A minibinder against a putative flavin reductase

The target was a putative flavin reductase (NADPH)-like protein from Eleutherozoa, or possibly one domain of it.

Target sequence: MKLVIIGANGATGLCLVQQAVDAGHDVTAVMRNTDNYPIQHENLKVVKGSVFSVDSLVEHFQGCDVVMSCLGTNVYRNVTIYSGTIPVIIEAMRKAKVSRFIVVTSWCTSDNPQDRGPFMMEWVCKVTFLRNVLADMAVMEKYIEESCSDINYSVVRPPILSNTPVTDQEIYTEVDRLHVPGAGYSKISRADVARFMMMCLTTDKYDKKMVAIRV

Starting binder sequence: NPHAAEIRRLAGIMAGYFGEIAALLKKIDELETELIAQKEREKGASGEMKKQIEDIIDEIAQKIDALKEQVYDIAEIMQPIYEEIVRLAQ

The predicted pose of the binder on its target:
Amino acid sequence: MKLVIIGANGATGLCLVQQAVDAGHDVTAVMRNTDNYPIQHENLKVVKGSVFSVDSLVEHFQGCDVVMSCLGTNVYRNVTIYSGTIPVIIEAMRKAKVSRFIVVTSWCTSDNPQDRGPFMMEWVCKVTFLRNVLADMAVMEKYIEESCSDINYSVVRPPILSNTPVTDQEIYTEVDRLHVPGAGYSKISRADVARFMMMCLTTDKYDKKMVAIRV
Amino acid sequence: NPHAAEIRRLAGIMAGYFGEIAALLKKIDELETELIAQKEREKGASGEMKKQIEDIIDEIAQKIDALKEQVYDIAEIMQPIYEEIVRLAQ
Repeated sequence: MKLVIIGANGATGLCLVQQAVDAGHDVTAVMRNTDNYPIQHENLKVVKGSVFSVDSLVEHFQGCDVVMSCLGTNVYRNVTIYSGTIPVIIEAMRKAKVSRFIVVTSWCTSDNPQDRGPFMMEWVCKVTFLRNVLADMAVMEKYIEESCSDINYSVVRPPILSNTPVTDQEIYTEVDRLHVPGAGYSKISRADVARFMMMCLTTDKYDKKMVAIRV
Repeated sequence: NPHAAEIRRLAGIMAGYFGEIAALLKKIDELETELIAQKEREKGASGEMKKQIEDIIDEIAQKIDALKEQVYDIAEIMQPIYEEIVRLAQ
């Protein structure tokens, strides 16, 4: 397949680009600064682009099968990267006539008393340094649900991310849930999140769904 | 409650971990202040100066990520202690 990966220079994006080229896909990795990108592959094209410019993205989206986003932020004050970029990405997809979209958010993005995650996530992390990240992800999720009926999206909701290697563990899913109930606090490697995003390419099970995952 | 002494012991352990998290959050806040300042400097920079500022931003971001990892590791320890307190209080 022909894949465009946004956020390709982030830790999750690096895992996804590597797995995608190893699986034989043609990958266009879009980033702000292309200097010293650590992956080189005959099927990989590293390109400069801005997630704040429709025209910048459209030229890279032309003729691709799937747009995948691993955008993230290393700040927790004034987070707007999710809500601020989703209209731009979607407009670029519409102009390029690409309808398949796979994007990463998180467990516990919105507040639902019937679907609360683990205590440490809901009452410690979410009320402190994750508050603004999760709130901005929730705005993006709402935009996708309400304004993107023409887009075949899958929103992947992982728990806390780690940098451990990819595994062959079973990935448990809960469709249209904010978390996967189970043994409490959970982590998943960024490599296993990428593995799940790759699995979304070969099934329609998560088409137009928001899916919580864990290992 | 017949478990009151054990609940007090576990609560004391939790209080210690909350103190460690608070200290880590303070360090993260200080580093984020510097990160935002460097991102503002980057907007006005070009050439080698911009590359130098990008390297500083990357170093600060790595420090923030390491501190977040420590918070997540402490949260992983605290979660089952919390669950045991809830169980004993029933």

Every structure here was predicted, and every binding outcome was computed from those structures rather than measured.

The first round changed the binder's E to Q at position 32, in helix 1, and the substitution enhanced predicted affinity. The glutamate had formed a salt bridge with target R77 and hydrogen bonds to the backbone of Y76 and R77. Glutamine gave up the salt bridge and bonded to the backbone of N74 and Y76, still lying against V75 and Y76. Binder L35, I36 and K39 also gained contacts with this target loop. An amide can both donate and accept hydrogen bonds, which probably suited the exposed backbone better. This variant became the reference.

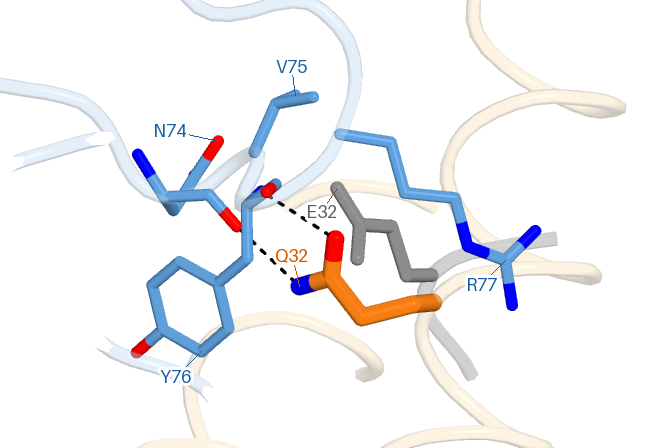
E to Q at position 32 beside target N74, V75, Y76 and R77, with the old side chain in gray, the new one in orange and target residues in blue. In every panel, a dashed line is a polar contact in that particular model; the discussion ignores those that don't recur across predictions.

Round two changed Q to F at position 32, and in this variant the binder's modelled hold was far weaker. The ring lay against target V75, Y76 and R77 but could not hydrogen-bond to the loop's backbone, and binder L35 and I36 lost their contacts with N74 and V75. Nonpolar contact was apparently a poor substitute for the fit of the amide, and Q32 stayed.

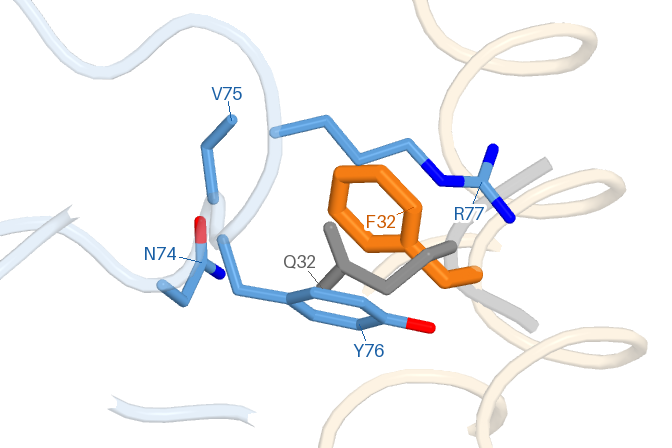
Q to F at position 32, with target N74, V75, Y76 and R77.

Round three combined D to Q at position 29 with Q to W at position 79, and the effect on predicted binding was strongly negative. Position 29 lost its salt bridge to target R77. In helix 2, Q79 had touched target P118, M120, G184 and Y185 and bonded to the backbone of F119 and M120, whereas tryptophan reached only F119. Either loss could have contributed, and neither mutation was kept.

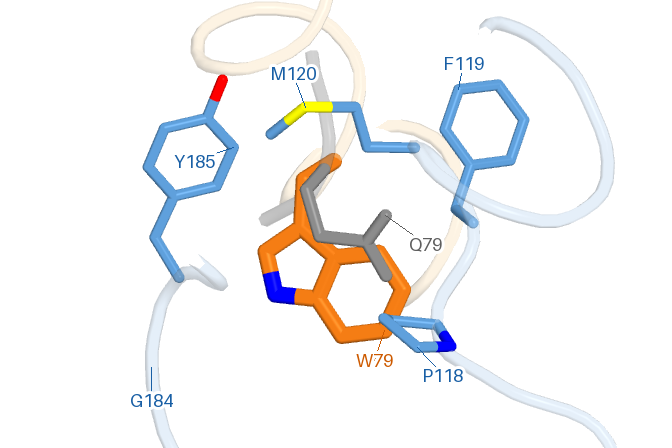
Q to W at position 79, with target P118, F119, M120, G184 and Y185.

In round four, T to K at position 33 was a predicted loss for binding. This helix 1 threonine had hydrogen-bonded to target R77. Lysine put a positive charge beside that arginine, and the bond from the backbone of binder D29 to R77 also went. Repulsion was the likely cause, and the reference kept its threonine.

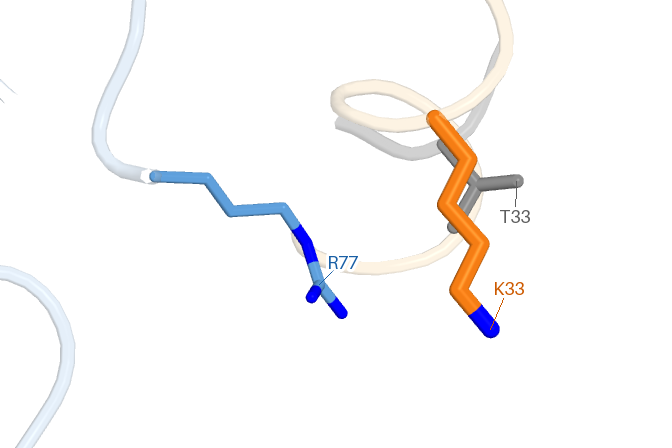
T to K at position 33, with target R77.

Round five changed Y to N at position 72, in helix 2, and predicted affinity came out about level. Tyrosine had rested on target C125, F129 and I160. Asparagine retained only I160 of these, but added a hydrogen bond to target Y185, which may have offset the lost packing. The reference was unchanged.

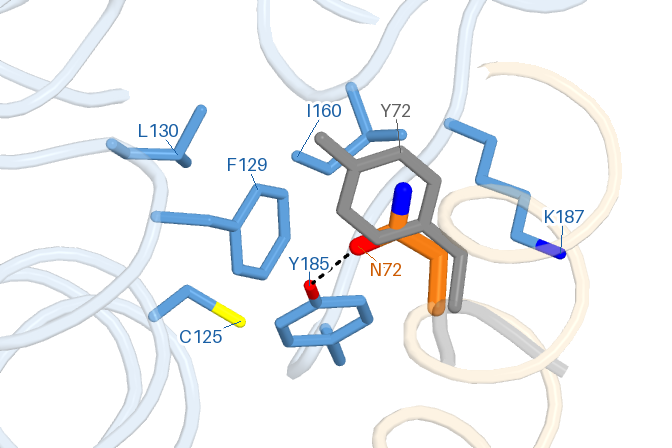
Y to N at position 72, with target C125, F129, L130, I160, Y185 and K187.

Round six paired I to K at position 28 with Y to F at position 82, and the substitutions reduced predicted affinity. In helix 1, I28 had lain against target Y76, while the lysine met F129 instead. In helix 2, either ring at position 82 touched target F119, although binder M78 and Q79 both lost their packing against M120. Placing a charge among aromatic residues may have been costly, but the mutations were not tested apart. Both were dropped.

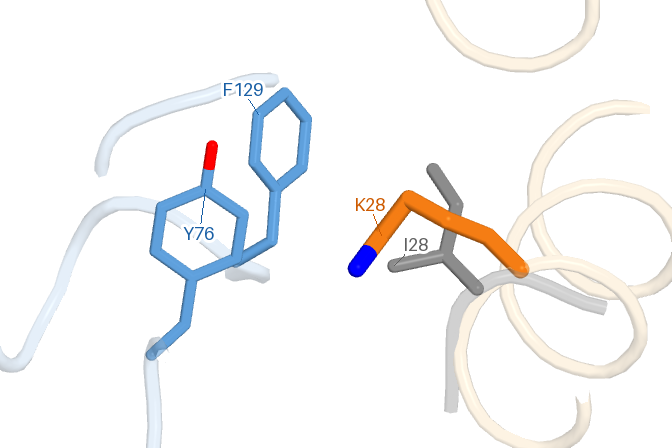
I to K at position 28, with target Y76 and F129.

Round seven changed L to S at position 35, in helix 1, and the variant's computed hold on the target was much weaker. Leucine had leaned on target N74, whereas serine found no lasting contact. Binder Q32, a turn away, also lost its hydrogen bonds to the backbone of N74 and Y76, suggesting that the leucine helped seat the loop against the glutamine. L35 was retained.

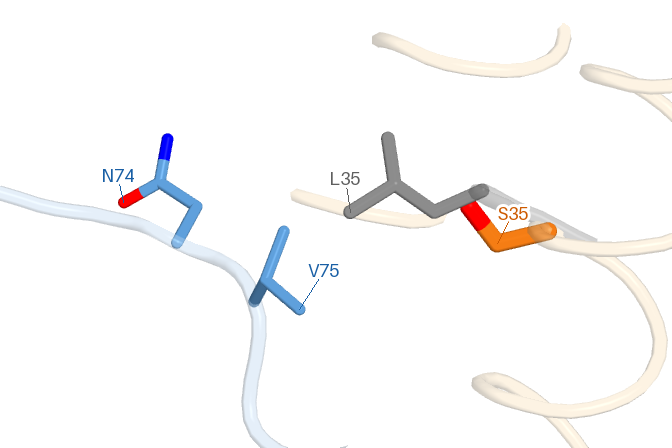
L to S at position 35, with target N74 and V75.

Round eight made two mutations in helix 2, E to Y at position 69 and Q to L at position 79, and their effect on modelled binding was negative. E69 had only grazed target L161 and K187, while tyrosine bonded to the L161 backbone and lay along K187. Leucine, however, replaced the packing and backbone hydrogen bonds of Q79 with contact to target F119 alone, and binder D73 lost its salt bridge to K187. The losses seem to have outweighed the gains, and the pair was set aside.

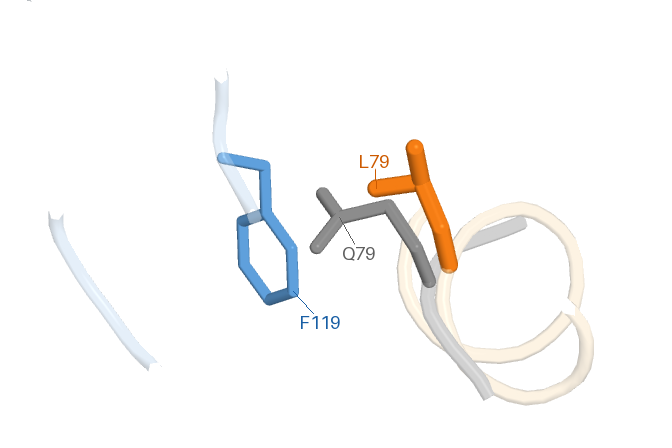
Q to L at position 79 beside target F119, with the old binder superimposed on the new pose.

In round nine, L to A at position 35 was a large loss for predicted binding. Like serine, alanine made no stable contact with the target. Binder Q32 lost its bond to the N74 backbone and its packing against V75, and binder I28 came away from Y76. Since alanine favors helices, the missing bulk was a likelier explanation than a weakened helix. The reference stood.

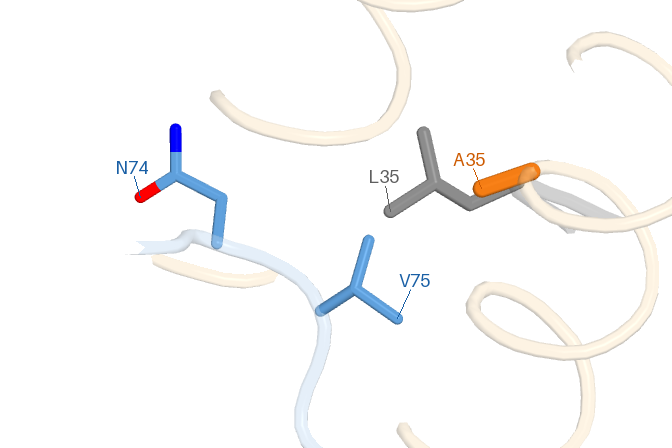
L to A at position 35, with target N74 and V75.

Round ten changed A to I at position 61, in helix 2, and predicted affinity went up. Alanine had scarcely reached target N74, and isoleucine packed against it, presumably filling spare room beside the loop. Contacts shifted at the far end too: binder M14 and M78 met target F119 and binder Y72 met M120, while the D73 salt bridge and the bond from Q79 to the M120 backbone disappeared. This became the reference, now carrying Q32 and I61.

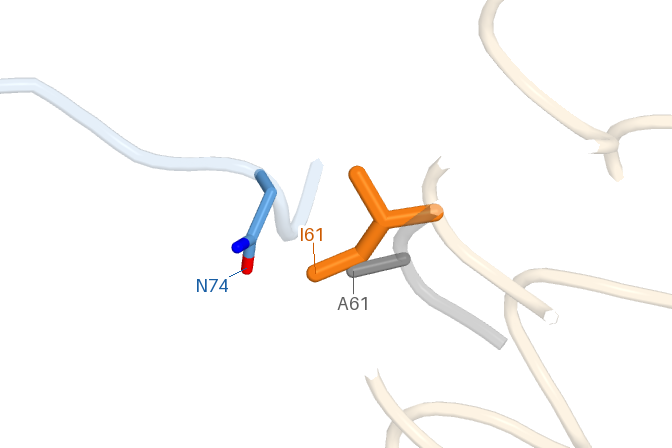
A to I at position 61, with target N74.

Round eleven combined Q to T at position 32 with I to Y at position 64, and the substitutions sharply reduced predicted affinity. Threonine touched target R77 but made none of glutamine's backbone hydrogen bonds, plausibly because it was too short. In helix 2, tyrosine met target Y76 as isoleucine had, while binder I28 lost that contact. Crowding by the larger ring may also have played a part. Neither mutation went forward.

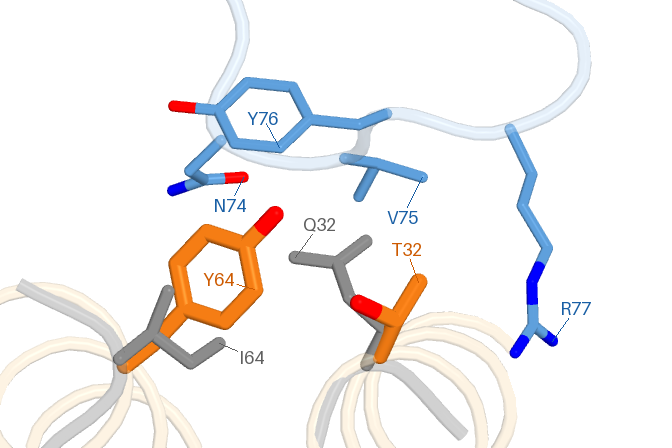
Q to T at position 32 and I to Y at position 64, with target N74, V75, Y76 and R77.

Round twelve changed Q to Y at position 32 and Q to F at position 79, and the binder's expected hold was far weaker. Q32 had bonded to the backbone of target N74 and Y76, and Q79 had by now touched only F119. The variant could not be placed reliably on the target, so there were no trustworthy new contacts to explain the result. Both glutamines stayed.

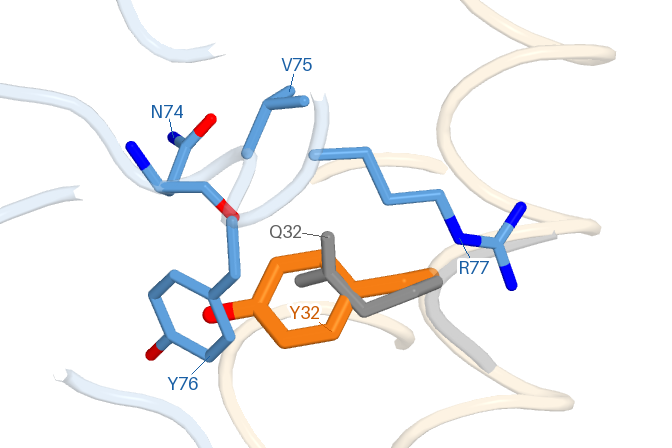
Q to Y at position 32 beside target N74, V75, Y76 and R77, with the variant superimposed on the earlier design's pose.

Round thirteen paired Y to P at position 72 with E to K at position 76, and the effect on computed binding was negative. Proline kept contact with target I160 and reached K187, but gave up the tyrosine's contacts with M120, C125 and F129. Lysine lay against target Y185, where glutamate had only brushed M120, and binder E69 lost its salt bridge to K187. Proline may have distorted helix 2, though the charge reversal could also have mattered. The pair was discarded.

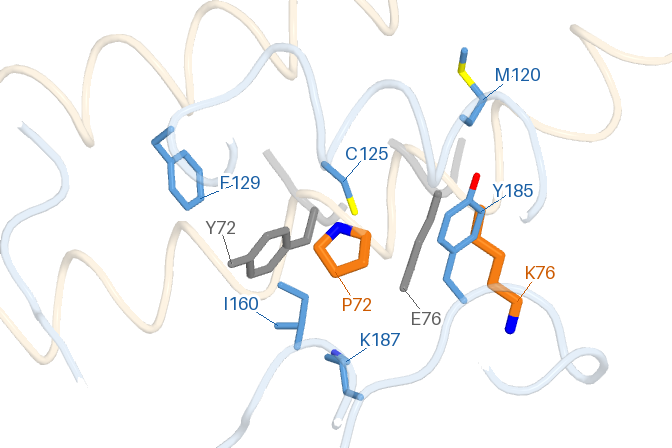
Y to P at position 72 and E to K at position 76, with target M120, C125, F129, I160, Y185 and K187.

In round fourteen, Q to N at position 32 together with K to P at position 68 was a large predicted loss. Asparagine preserved the bonds to the backbone of target N74 and Y76 but no longer packed against Y76. Proline stayed on target F129 and lost the lysine's hydrogen bond to Y76, while binder I36 and K39 shed contacts with the loop. The shorter amide, a proline within helix 2, or both could have been responsible, and the reference remained as it was.

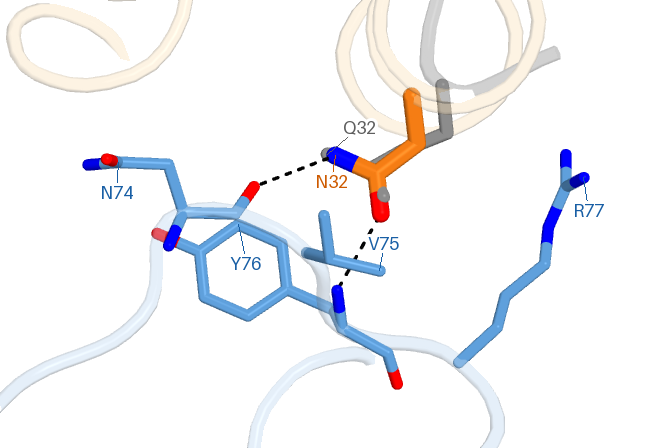
Q to N at position 32, with target N74, V75, Y76 and R77.

Round fifteen changed L to V at position 25 and E to Q at position 54, and predicted affinity rose. In helix 1, leucine had covered target T128 and F129. Valine touched only T128, and binder I28 gained contact with F129, perhaps because its smaller neighbor left room. In helix 2, E54 had hardly reached target N33, and glutamine had no consistent partner. The contacts did not settle which mutation helped, and both entered the reference.

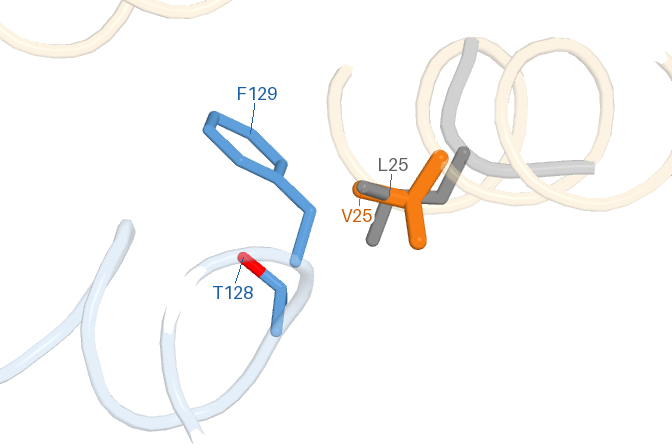
L to V at position 25, with target T128 and F129.

Round sixteen changed D to V at position 29, and the substitution was roughly neutral for predicted affinity. The salt bridge to target R77 vanished, as did the contact between binder I64 and target Y76, but the hydrogen bond from the binder's backbone to R77 survived. The charge pair therefore seemed to add little in this design. The reference kept D29.

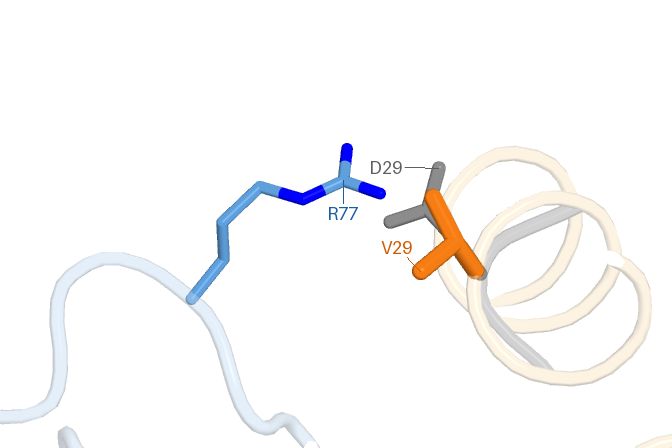
D to V at position 29, with target R77.

Round seventeen tried L to S at position 35 on the updated reference, and the binder's modelled hold was weaker. Serine again gave up the packing against target N74, and binder K39 lost its hydrogen bond to that residue. This time Q32 kept its bonds to the loop's backbone, which may explain why the penalty was smaller than in round seven. Leucine stayed.

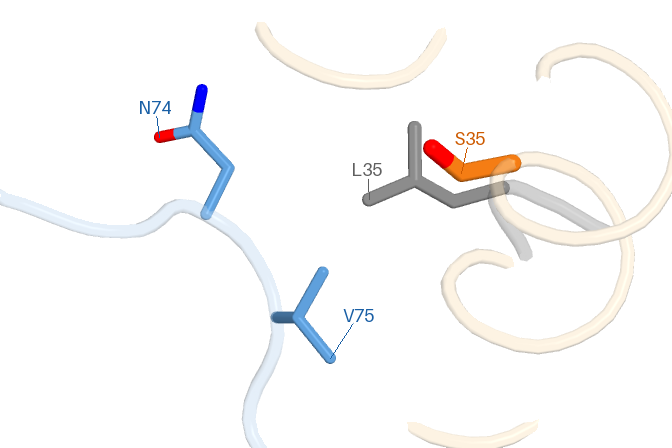
L to S at position 35, with target N74 and V75.

The best design overall was the reference from round fifteen, carrying L to V at position 25, E to Q at position 32, E to Q at position 54 and A to I at position 61. It was predicted to bind far better than the starting design, and its interface was modelled with confidence.

Final binder sequence: NPHAAEIRRLAGIMAGYFGEIAALVKKIDELQTELIAQKEREKGASGEMKKQIQDIIDEIIQKIDALKEQVYDIAEIMQPIYEEIVRLAQ

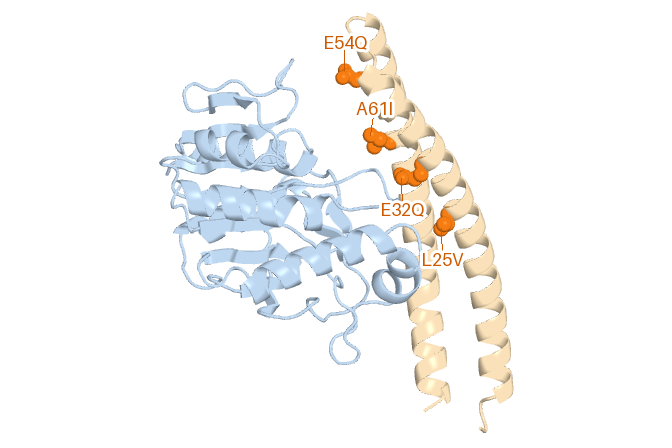
The final complex, with the target in pale blue, the binder in pale orange and the side chains that differ from the start as orange spheres.

Above all, the predictions favored a close fit around the target loop from N74 to R77. That meant glutamine at binder position 32 to hydrogen-bond with the backbone, and substantial aliphatic side chains, leucine at 35 and isoleucine at 61, against N74. Nearby, binder V25 and I28 covered target T128, Y76 and F129, while a largely nonpolar group including binder M14, F18, A75, M78 and Y82 met the target helix at F119, M120 and V124. There was latitude at position 29, where valine did about as well as aspartate, and at 72, where asparagine could stand in for tyrosine. The predictions argued against an aromatic ring at 32, a small residue at 35 and a positive charge at 33 beside target R77. Prolines in helix 2, lysine at 28 and large hydrophobic residues at 79 also looked best avoided, though each was seen only alongside another mutation.